User: The target is a DUF427 domain-containing protein from Pseudomonadota.

Target sequence: MSKSPGHQQWPEHKVQEQHLDQRVQVEINDEVVTESNDVIKVDEDHCPSRYYFPRSDVRMDKLEQSPATTKCPFKGAAHYYHLNLGDKKFEDAVWTYEEPYEEHRELKDRLAFYDDKFPDIHIELGYQE

Starting nanobody, numbered sequentially: QVQLVESGGGLVQAGGSLRLSCAASGSISSFNTLGWYRQAPGKQRELVAVIFYGIYREYADSVEGRSTISSDNAKNTVYLQLSSLKPEDTAVYYCNANRHEHYFTTGGDGYWGQGTQVTVSS

A model of the two together, with the target as the first chain:
């Protein structure tokens, strides 16, 4: 498995993936937007923990494509969605890697929620086998 | 709340050099990304240069080899040195600071300055 361009240049930077054994729920203003037992947790140096959900477990009807894109030299190019709940719009609150680098291929097409920017977004970890 | 103020723009002859400064009202060490973007009339805003995690530097292909991004944490200031300027470098240059683990290549959020105009005459 080839290393990302970022890891080739800065091998000390850690990006760790962990498939969780727990059910994870995303709740916004008391409304559950997603709930999944197939979540990948990412712990990256200098970053808060991120939780990557499969699209099949996410209310995709609440997501609107955004023109925003970002680049991570370790994970790849990210594309964003706005999250629409009732009259409220959370701009660029969800991102995905459509073409992650090979070492992070498990993140492909999964969705992450921007809970540290939007305090109304709550990610809750449940205890399940 | 952080305010960003760019300075150092102006009119310059092709082949010349310019140093842009971005003064922050707060600590720049709290941001994962610090960057310079530019927008020419009728075009999308594009990345010029970025420092992320305080360590890693990347440059757009259009300025590679003739630009240097740097920062001074003690002065809370980010710099962009441009040399061998071309008329195509004419744009409003914006400073951006963000706490994301990645940097924006198009649209996005974070803290933006109001911009400084650079005009390169032939």
């Amino acid at each position: 498995m080839s290393k990302s361009p970022g890891h080739q240049q800065w091998p000390e930077h850690k990006v760790q993936e962990q498939h969780l054994d727990q059910r994870v729920q995303v709740e916004i203003n008391d409304e559950v937007v997603t709930e999944s037992n197939d979540v990948i947790k990412v712990d990256e140096d200098h970053c808060p923990s991120r939780y990557y959900f499969p699209r099949s477990d996410v209310r995709m009807d609440k997501l609107e494509q955004s023109p925003a894109t970002t680049k991570c030299p370790f994970k790849g190019a990210a594309h964003y969605y706005h999250l629409n709940l009732g009259d409220k719009k959370f701009e660029d609150a969800v991102w995905t890697y459509e073409e992650p680098y090979e070492e992070h291929r498990e993140l492909k097409d999964r969705l992450a929620f921007y809970d540290d920017k939007f305090p109304d977004i709550h990610i809750e970890l449940g205890y399940q086998e | 709340q952080v305010q960003l103020v760019e300075s150092g723009g102006g009119l310059v002859q092709a082949g010349g050099s310019l140093r842009l400064s971005c003064a922050a009202s707060g600590s720049i060490s709290s941001f994962n990304t610090l960057g310079w973007y530019r927008q020419a009339p009728g075009k999308q805003r594009e990345l010029v240069a970025v420092i992320f995690y305080g360590i890693y530097r990347e440059y757009a292909d259009s300025v590679e080899g003739r630009s240097t991004i740097s920062s001074d944490n003690a002065k809370n200031t980010v710099y962009l040195q441009l040399s061998s300027l071309k008329p195509e470098d004419t744009a409003v240059y914006y400073c951006n600071a963000n706490r994301h683990e990645h940097y924006f290549t198009t649209g996005g959020d974070g803290y933006w300055g109001q911009g400084t105009q650079v005009t390169v005459s032939s």

Expert: All structures and binding outcomes here are computed predictions, and none is a measurement.

User: The first trial is G to L at binder position 107, in CDR3, where glycine grazes target A68 and T69. Before I order it, does it hurt binding?

Expert: No, it is predicted to be essentially neutral. Leucine only brushes A68, apparently finding little to bury itself against. The starting design remains the running best.

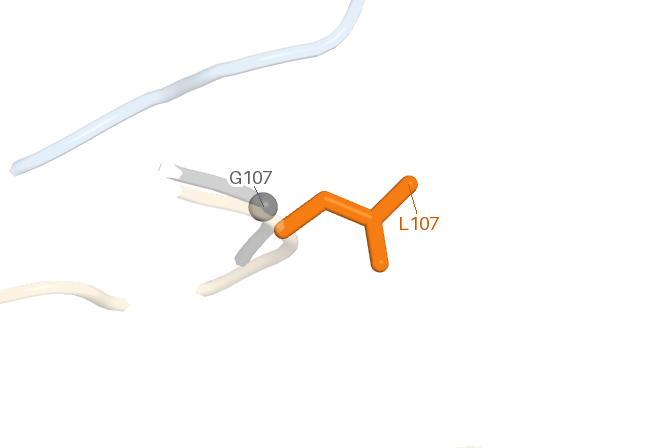
G to L at position 107, with no target residue near enough to draw; close-ups show old side chains gray, new ones orange and target residues blue. Only one of the repeated predictions is pictured each time, with dashes for its possible hydrogen bonds; the discussion ignores those that don't recur across predictions.

User: Binder Y53, in CDR2, rests against target H13, H46 and C47 and hydrogen-bonds to E44. Assess whether Y to F at position 53 gains or loses affinity.

Expert: Likely neither; predicted affinity holds. Phenylalanine gives up the E44 bond, keeps the packing and adds target W10, so the hydroxyl seems dispensable. The mutation is not kept.

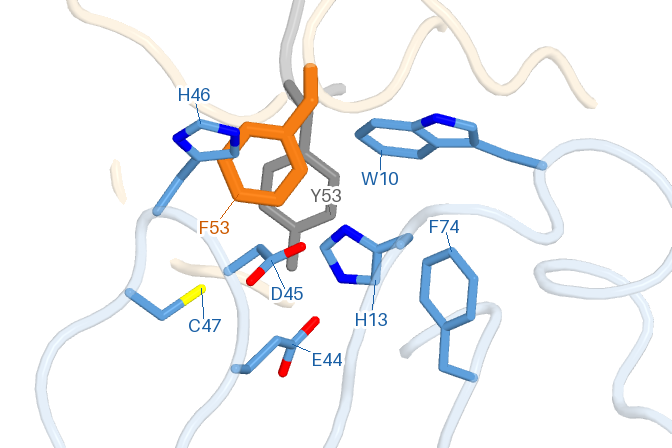
Y to F at position 53, with target W10, H13, E44, H46 and C47.

User: Binder Y56, in CDR2, lies against target W10, H13 and F74. Does Y to D at position 56 give a stronger binder than the running best?

Expert: No, it is predicted to be weaker, and the model cannot place it reliably. A small charged group is probably a poor substitute for a ring among aromatic neighbours. Y56 stays.

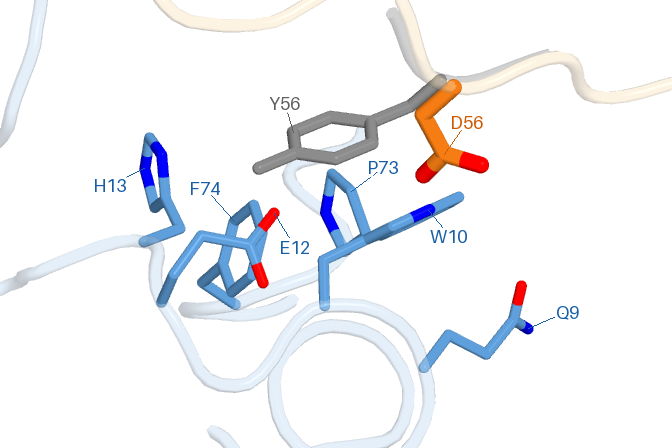
Y to D at position 56, laid onto the earlier design's pose, with target W10, H13 and F74.

User: Binder T105, in CDR3, hydrogen-bonds to target T69 through its side chain and backbone. Label T to V at position 105 as gain, loss or neutral.

Expert: A predicted gain. Valine keeps the backbone pairing with T69 and settles against target T70. It has threonine's branched shape with a methyl replacing the hydroxyl, so nonpolar packing may be worth more here than side-chain hydrogen bonds. This becomes the running best.

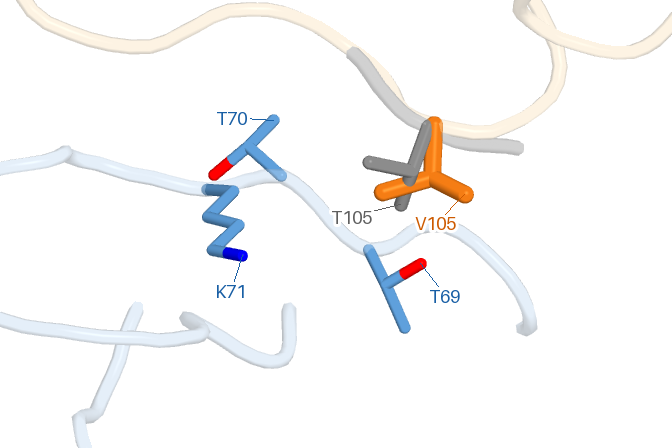
T to V at position 105, with target T69, T70 and K71.

User: In the running best, binder T106 has no consistent contact with the target. Would T to V at position 106 hurt binding?

Expert: No, the prediction is essentially neutral. Valine only skims target P67, A68 and T69, probably too lightly to matter. T106 stays.

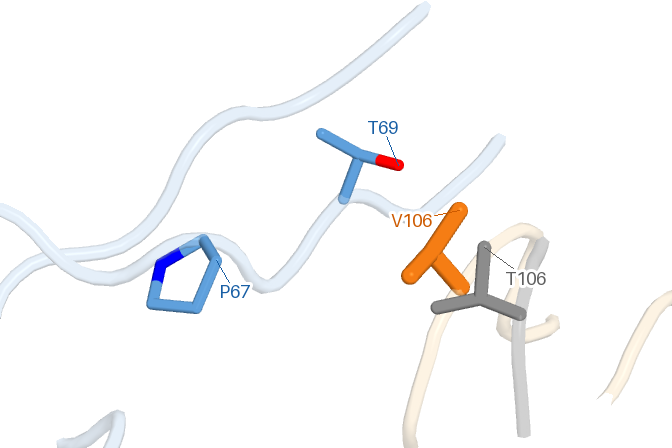
T to V at position 106, with target P67 and T69.

User: Binder Y56 now lies against target P5, G6, Q9 and P73. Binder E101, in CDR3, touches target C47 and forms a salt bridge with R50, close to the like-charged E44. Assess Y to E at position 56 together with E to Q at position 101.

Expert: The pair is predicted to lose a great deal of affinity, with no dependable docking. Removing the ring and removing the charge that pairs with R50 could both contribute, and this trial cannot separate them. Neither mutation is kept.

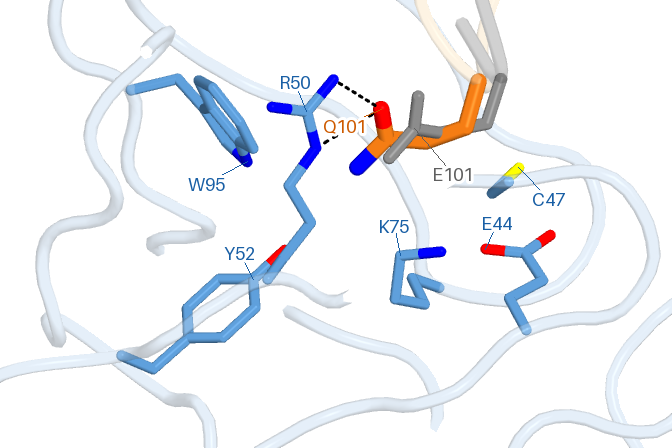
E to Q at position 101, with target E44, C47 and R50.

User: Is Y to S at position 56 stronger than the running best, whose tyrosine covers target P5, G6, Q9 and P73?

Expert: No, weaker in the prediction. Serine scarcely reaches G6 and Q9 and leaves both prolines. Since a neutral replacement also loses, the missing ring probably matters apart from any added charge. Tyrosine stays.

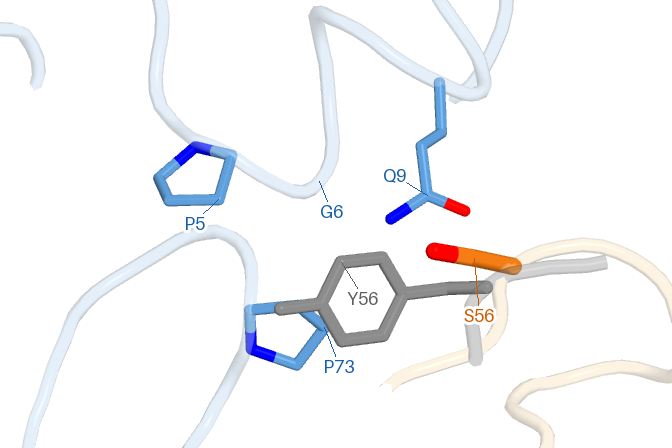
Y to S at position 56, with target P5, G6, Q9 and P73.

User: Binder Y103, in CDR3, leans on target K71 and pairs with its backbone. Is Y to F at position 103 a gain, a loss or neutral?

Expert: A computed gain. Phenylalanine keeps both interactions and also meets target P73. Without its hydroxyl, the ring may sit more comfortably against the nonpolar proline. This is the new running best.

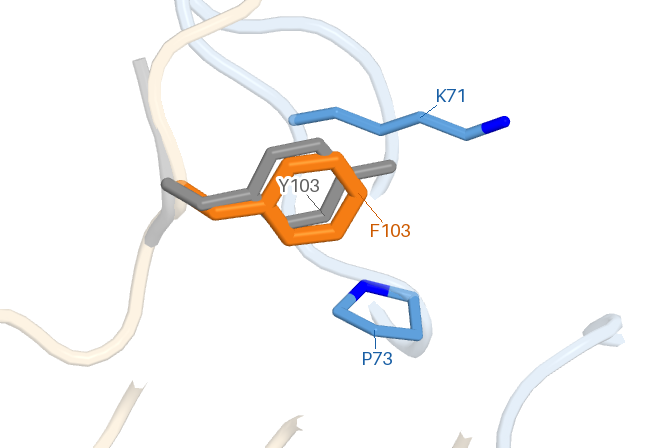
Y to F at position 103, with target K71 and P73.

User: Binder I55, in CDR2, touches target W10, and binder F104, in CDR3, touches T70. Before I order I to R at position 55 with F to A at position 104, do they hurt binding?

Expert: No, together they are predicted to help. Arginine still lies against W10 and adds a salt bridge with target E12, while alanine only grazes T69 and T70. Binder D109 also gains a hydrogen bond to target Y114. The new charge pair is a plausible reason, though neither mutation is tested alone. Both enter the running best.

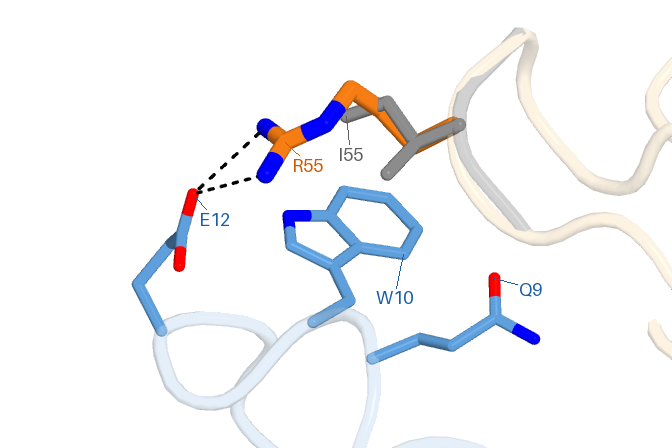
I to R at position 55, with target Q9, W10 and E12.

User: Binder Y53 contacts target W10, H13, H46 and C47, and binder E58, in CDR2, forms a salt bridge with K71. Assess Y to E at position 53 with E to D at position 58.

Expert: Predicted affinity falls. Aspartate preserves the K71 bridge, while glutamate keeps W10 and H46 but loses H13 and C47. Poorer packing and a negative charge near target E44 and D45 may be responsible, but the shorter acid at 58 could contribute. Both are dropped.

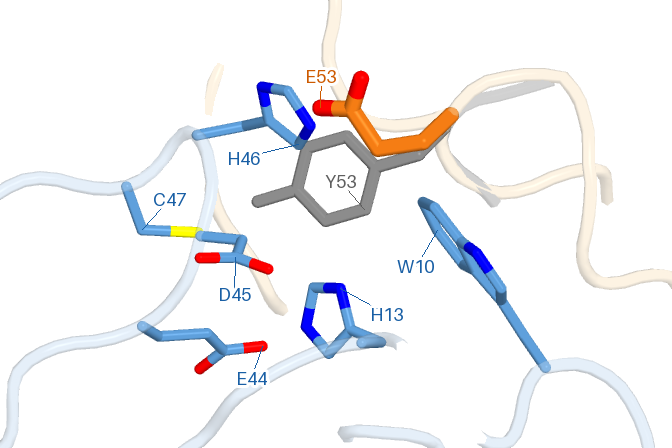
Y to E at position 53, with target W10, H13, E44, D45, H46 and C47.

User: Binder A104 grazes target T69 and T70, and binder G108 grazes A68. Is A to Y at position 104 with G to E at position 108 stronger than the running best?

Expert: No, it is modelled as weaker. Tyrosine packs against T70, and glutamate finds no lasting partner. Binder V105 loses its packing with target T69, and binder D109 its bond to Y114. One or both larger side chains may unsettle the loop. Neither is kept.

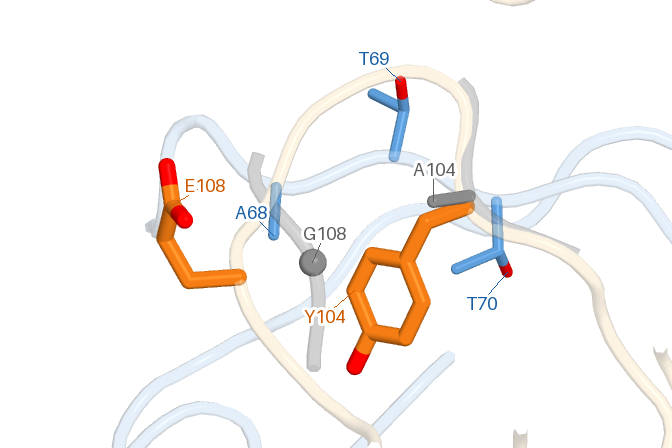
A to Y at position 104 and G to E at position 108, with target A68, T69 and T70.

User: In the current running best, binder T106 hydrogen-bonds to target T69 and the backbone of P67. Label T to V at position 106 in this setting.

Expert: Predicted neutral. Valine loses the hydroxyl's bonds but still holds T69 through its own backbone, which suggests that the main chain does the useful work here. T106 stays.

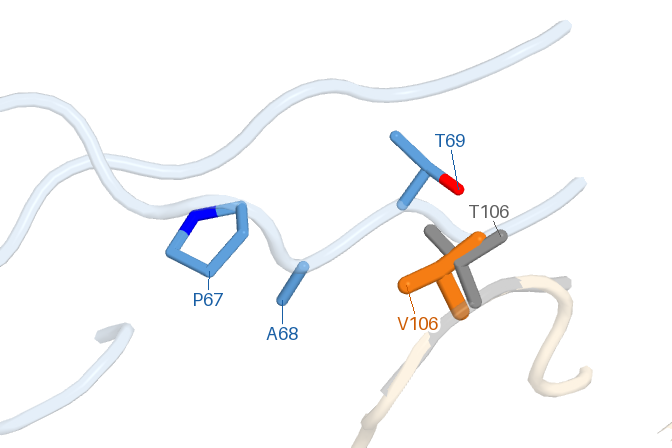
T to V at position 106, with target P67, A68 and T69.

User: Binder E101 touches target C47 and pairs with R50 near E44, while binder F103 contacts K71 and P73. Does E to P at position 101 with F to Y at position 103 hurt binding?

Expert: No, predicted binding is about the same. Proline keeps only C47, and tyrosine keeps K71 but loses P73. Binder E58 also loses its bridge to K71. Relief from E44's repulsion might offset these losses, but the contacts do not settle it. The running best is unchanged.

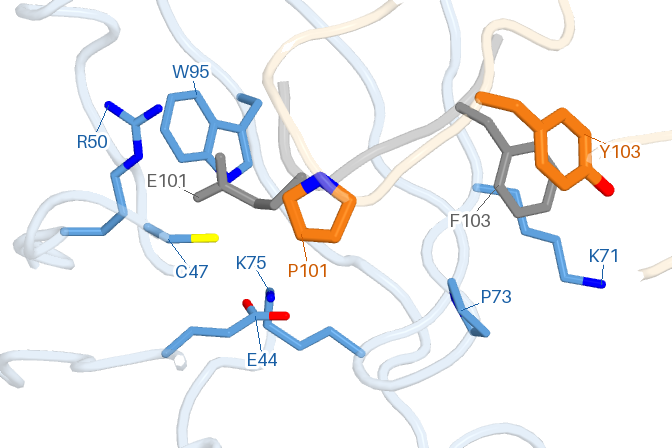
E to P at position 101 and F to Y at position 103, with target E44, C47, R50, K71 and P73.

User: Binder H100, in CDR3, rests against target W95 and Y114. Assess whether H to G at position 100 gains or loses affinity.

Expert: Likely neither, according to the model. Glycine hardly reaches Y114, and the hydrogen bonds from binder H102 to target T70 and binder D109 to Y114 disappear. This ring seems to contribute little on balance. The mutation is not carried forward.

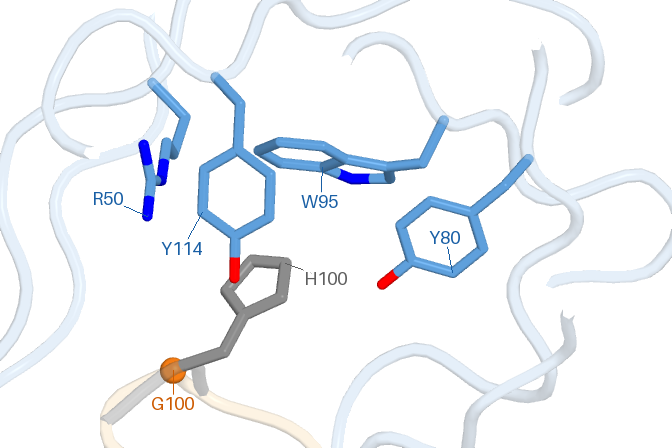
H to G at position 100, with target Y80, W95 and Y114.

User: Binder H102, in CDR3, hydrogen-bonds to target T70, Y80 and Y97 and nestles against K71, C72 and W95. Is H to G at position 102 stronger than the running best?

Expert: No, it is predicted to be far weaker. Glycine only brushes T70, K71 and C72. The binder shifts, and its R55 loses target W10 and E12. A side chain here probably helps seat the whole nanobody, and glycine may also loosen the loop. H102 stays.

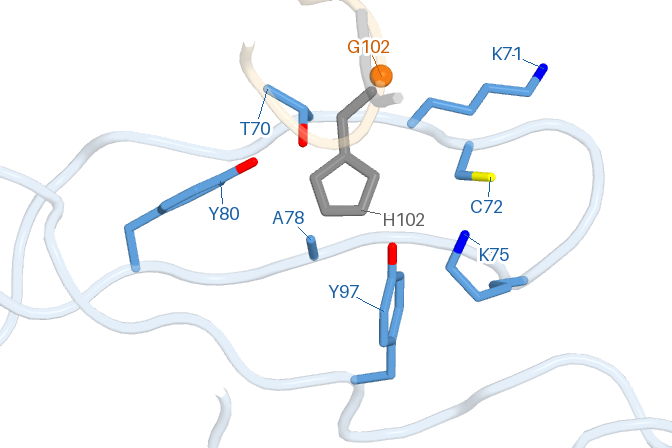
H to G at position 102, with target T70, K71, C72, Y80 and Y97.

User: Binder Y56 still covers target P5, G6, Q9 and P73. Label Y to T at position 56.

Expert: A large predicted loss. Threonine retains only Q9, and the bridge from binder R55 to target E12 disappears. As with the other replacements, a smaller side chain seems unable to span this patch. Tyrosine stays.

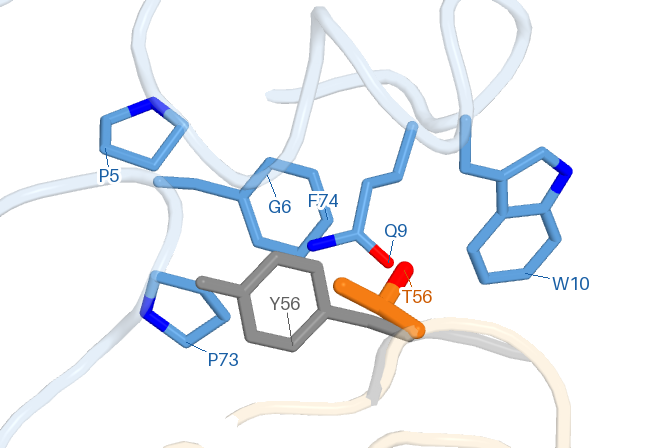
Y to T at position 56, with target P5, G6, Q9 and P73.

User: Binder Y53 lies against target W10, H13, H46 and C47. Before I order Y to L at position 53, does it hurt binding?

Expert: No, it is predicted to help. Leucine touches just W10 and C47, so added contacts do not explain the gain. With phenylalanine neutral and the glutamate variant weaker, a compact nonpolar group may simply fit best. This becomes the running best.

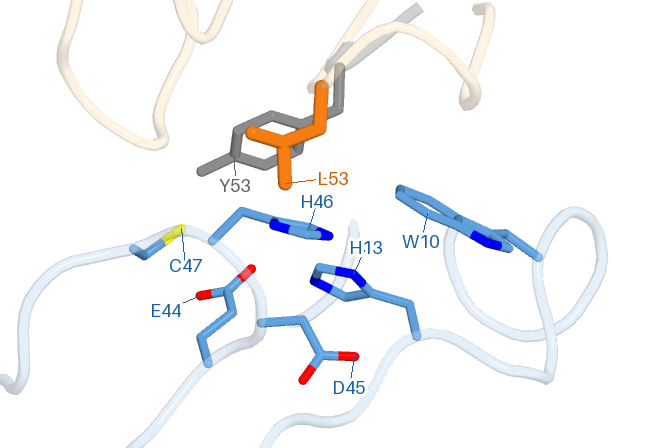
Y to L at position 53, with target W10, H13, H46 and C47.

User: Binder R57, in CDR2, bonds to target Q9 through its backbone. Binder H102 bonds to target T70, Y80 and Y97 and touches K71, C72 and W95. Assess R to T at position 57 with H to S at position 102.

Expert: Predicted affinity holds. Threonine keeps the backbone bond to Q9. Serine loses the aromatic partners but still bonds to T70 and packs against K71 and C72. Unlike glycine, a small polar side chain may be enough to seat the loop, though compensation from position 57 is possible. Neither is kept.

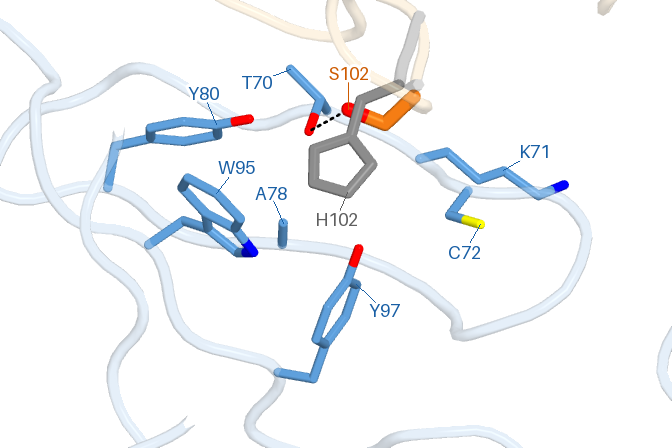
H to S at position 102, with target T70, K71, C72, Y80, W95 and Y97.

User: Which design is best overall, and what does this target want?

Expert: The best carries L53, R55, F103, A104 and V105. It is predicted to bind far better than the start, with a confidently modelled interface.

Final sequence: QVQLVESGGGLVQAGGSLRLSCAASGSISSFNTLGWYRQAPGKQRELVAVIFLGRYREYADSVEGRSTISSDNAKNTVYLQLSSLKPEDTAVYYCNANRHEHFAVTGGDGYWGQGTQVTVSS

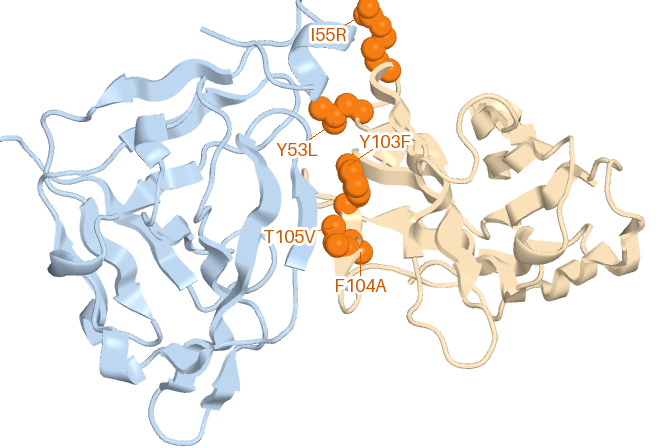
The whole final complex, with the target pale blue, the binder pale orange and side chains that differ from the start as orange spheres.

In binder CDR2, the predictions favor tyrosine at 56, across target P5, G6, Q9 and P73, and leucine at 53, against W10 and C47. Arginine at 55 pairs with target E12, though its predicted benefit is shared with alanine at 104.

In CDR3, they favor a side chain at 102 that reaches target T70, K71 and C72, either histidine or possibly serine. Nonpolar F103 and V105 add packing while their backbones pair with target K71 and T69. Binder positions 100, 106 and 107 tolerate the replacements tried, and the salt bridges from binder E58 and E101 appear dispensable in at least one combination.

The predictions argue most clearly against small or acidic residues at 56 and glycine at 102. On the weaker evidence of paired mutations, they also disfavor an acid at 53 and tyrosine at 104 combined with glutamate at 108.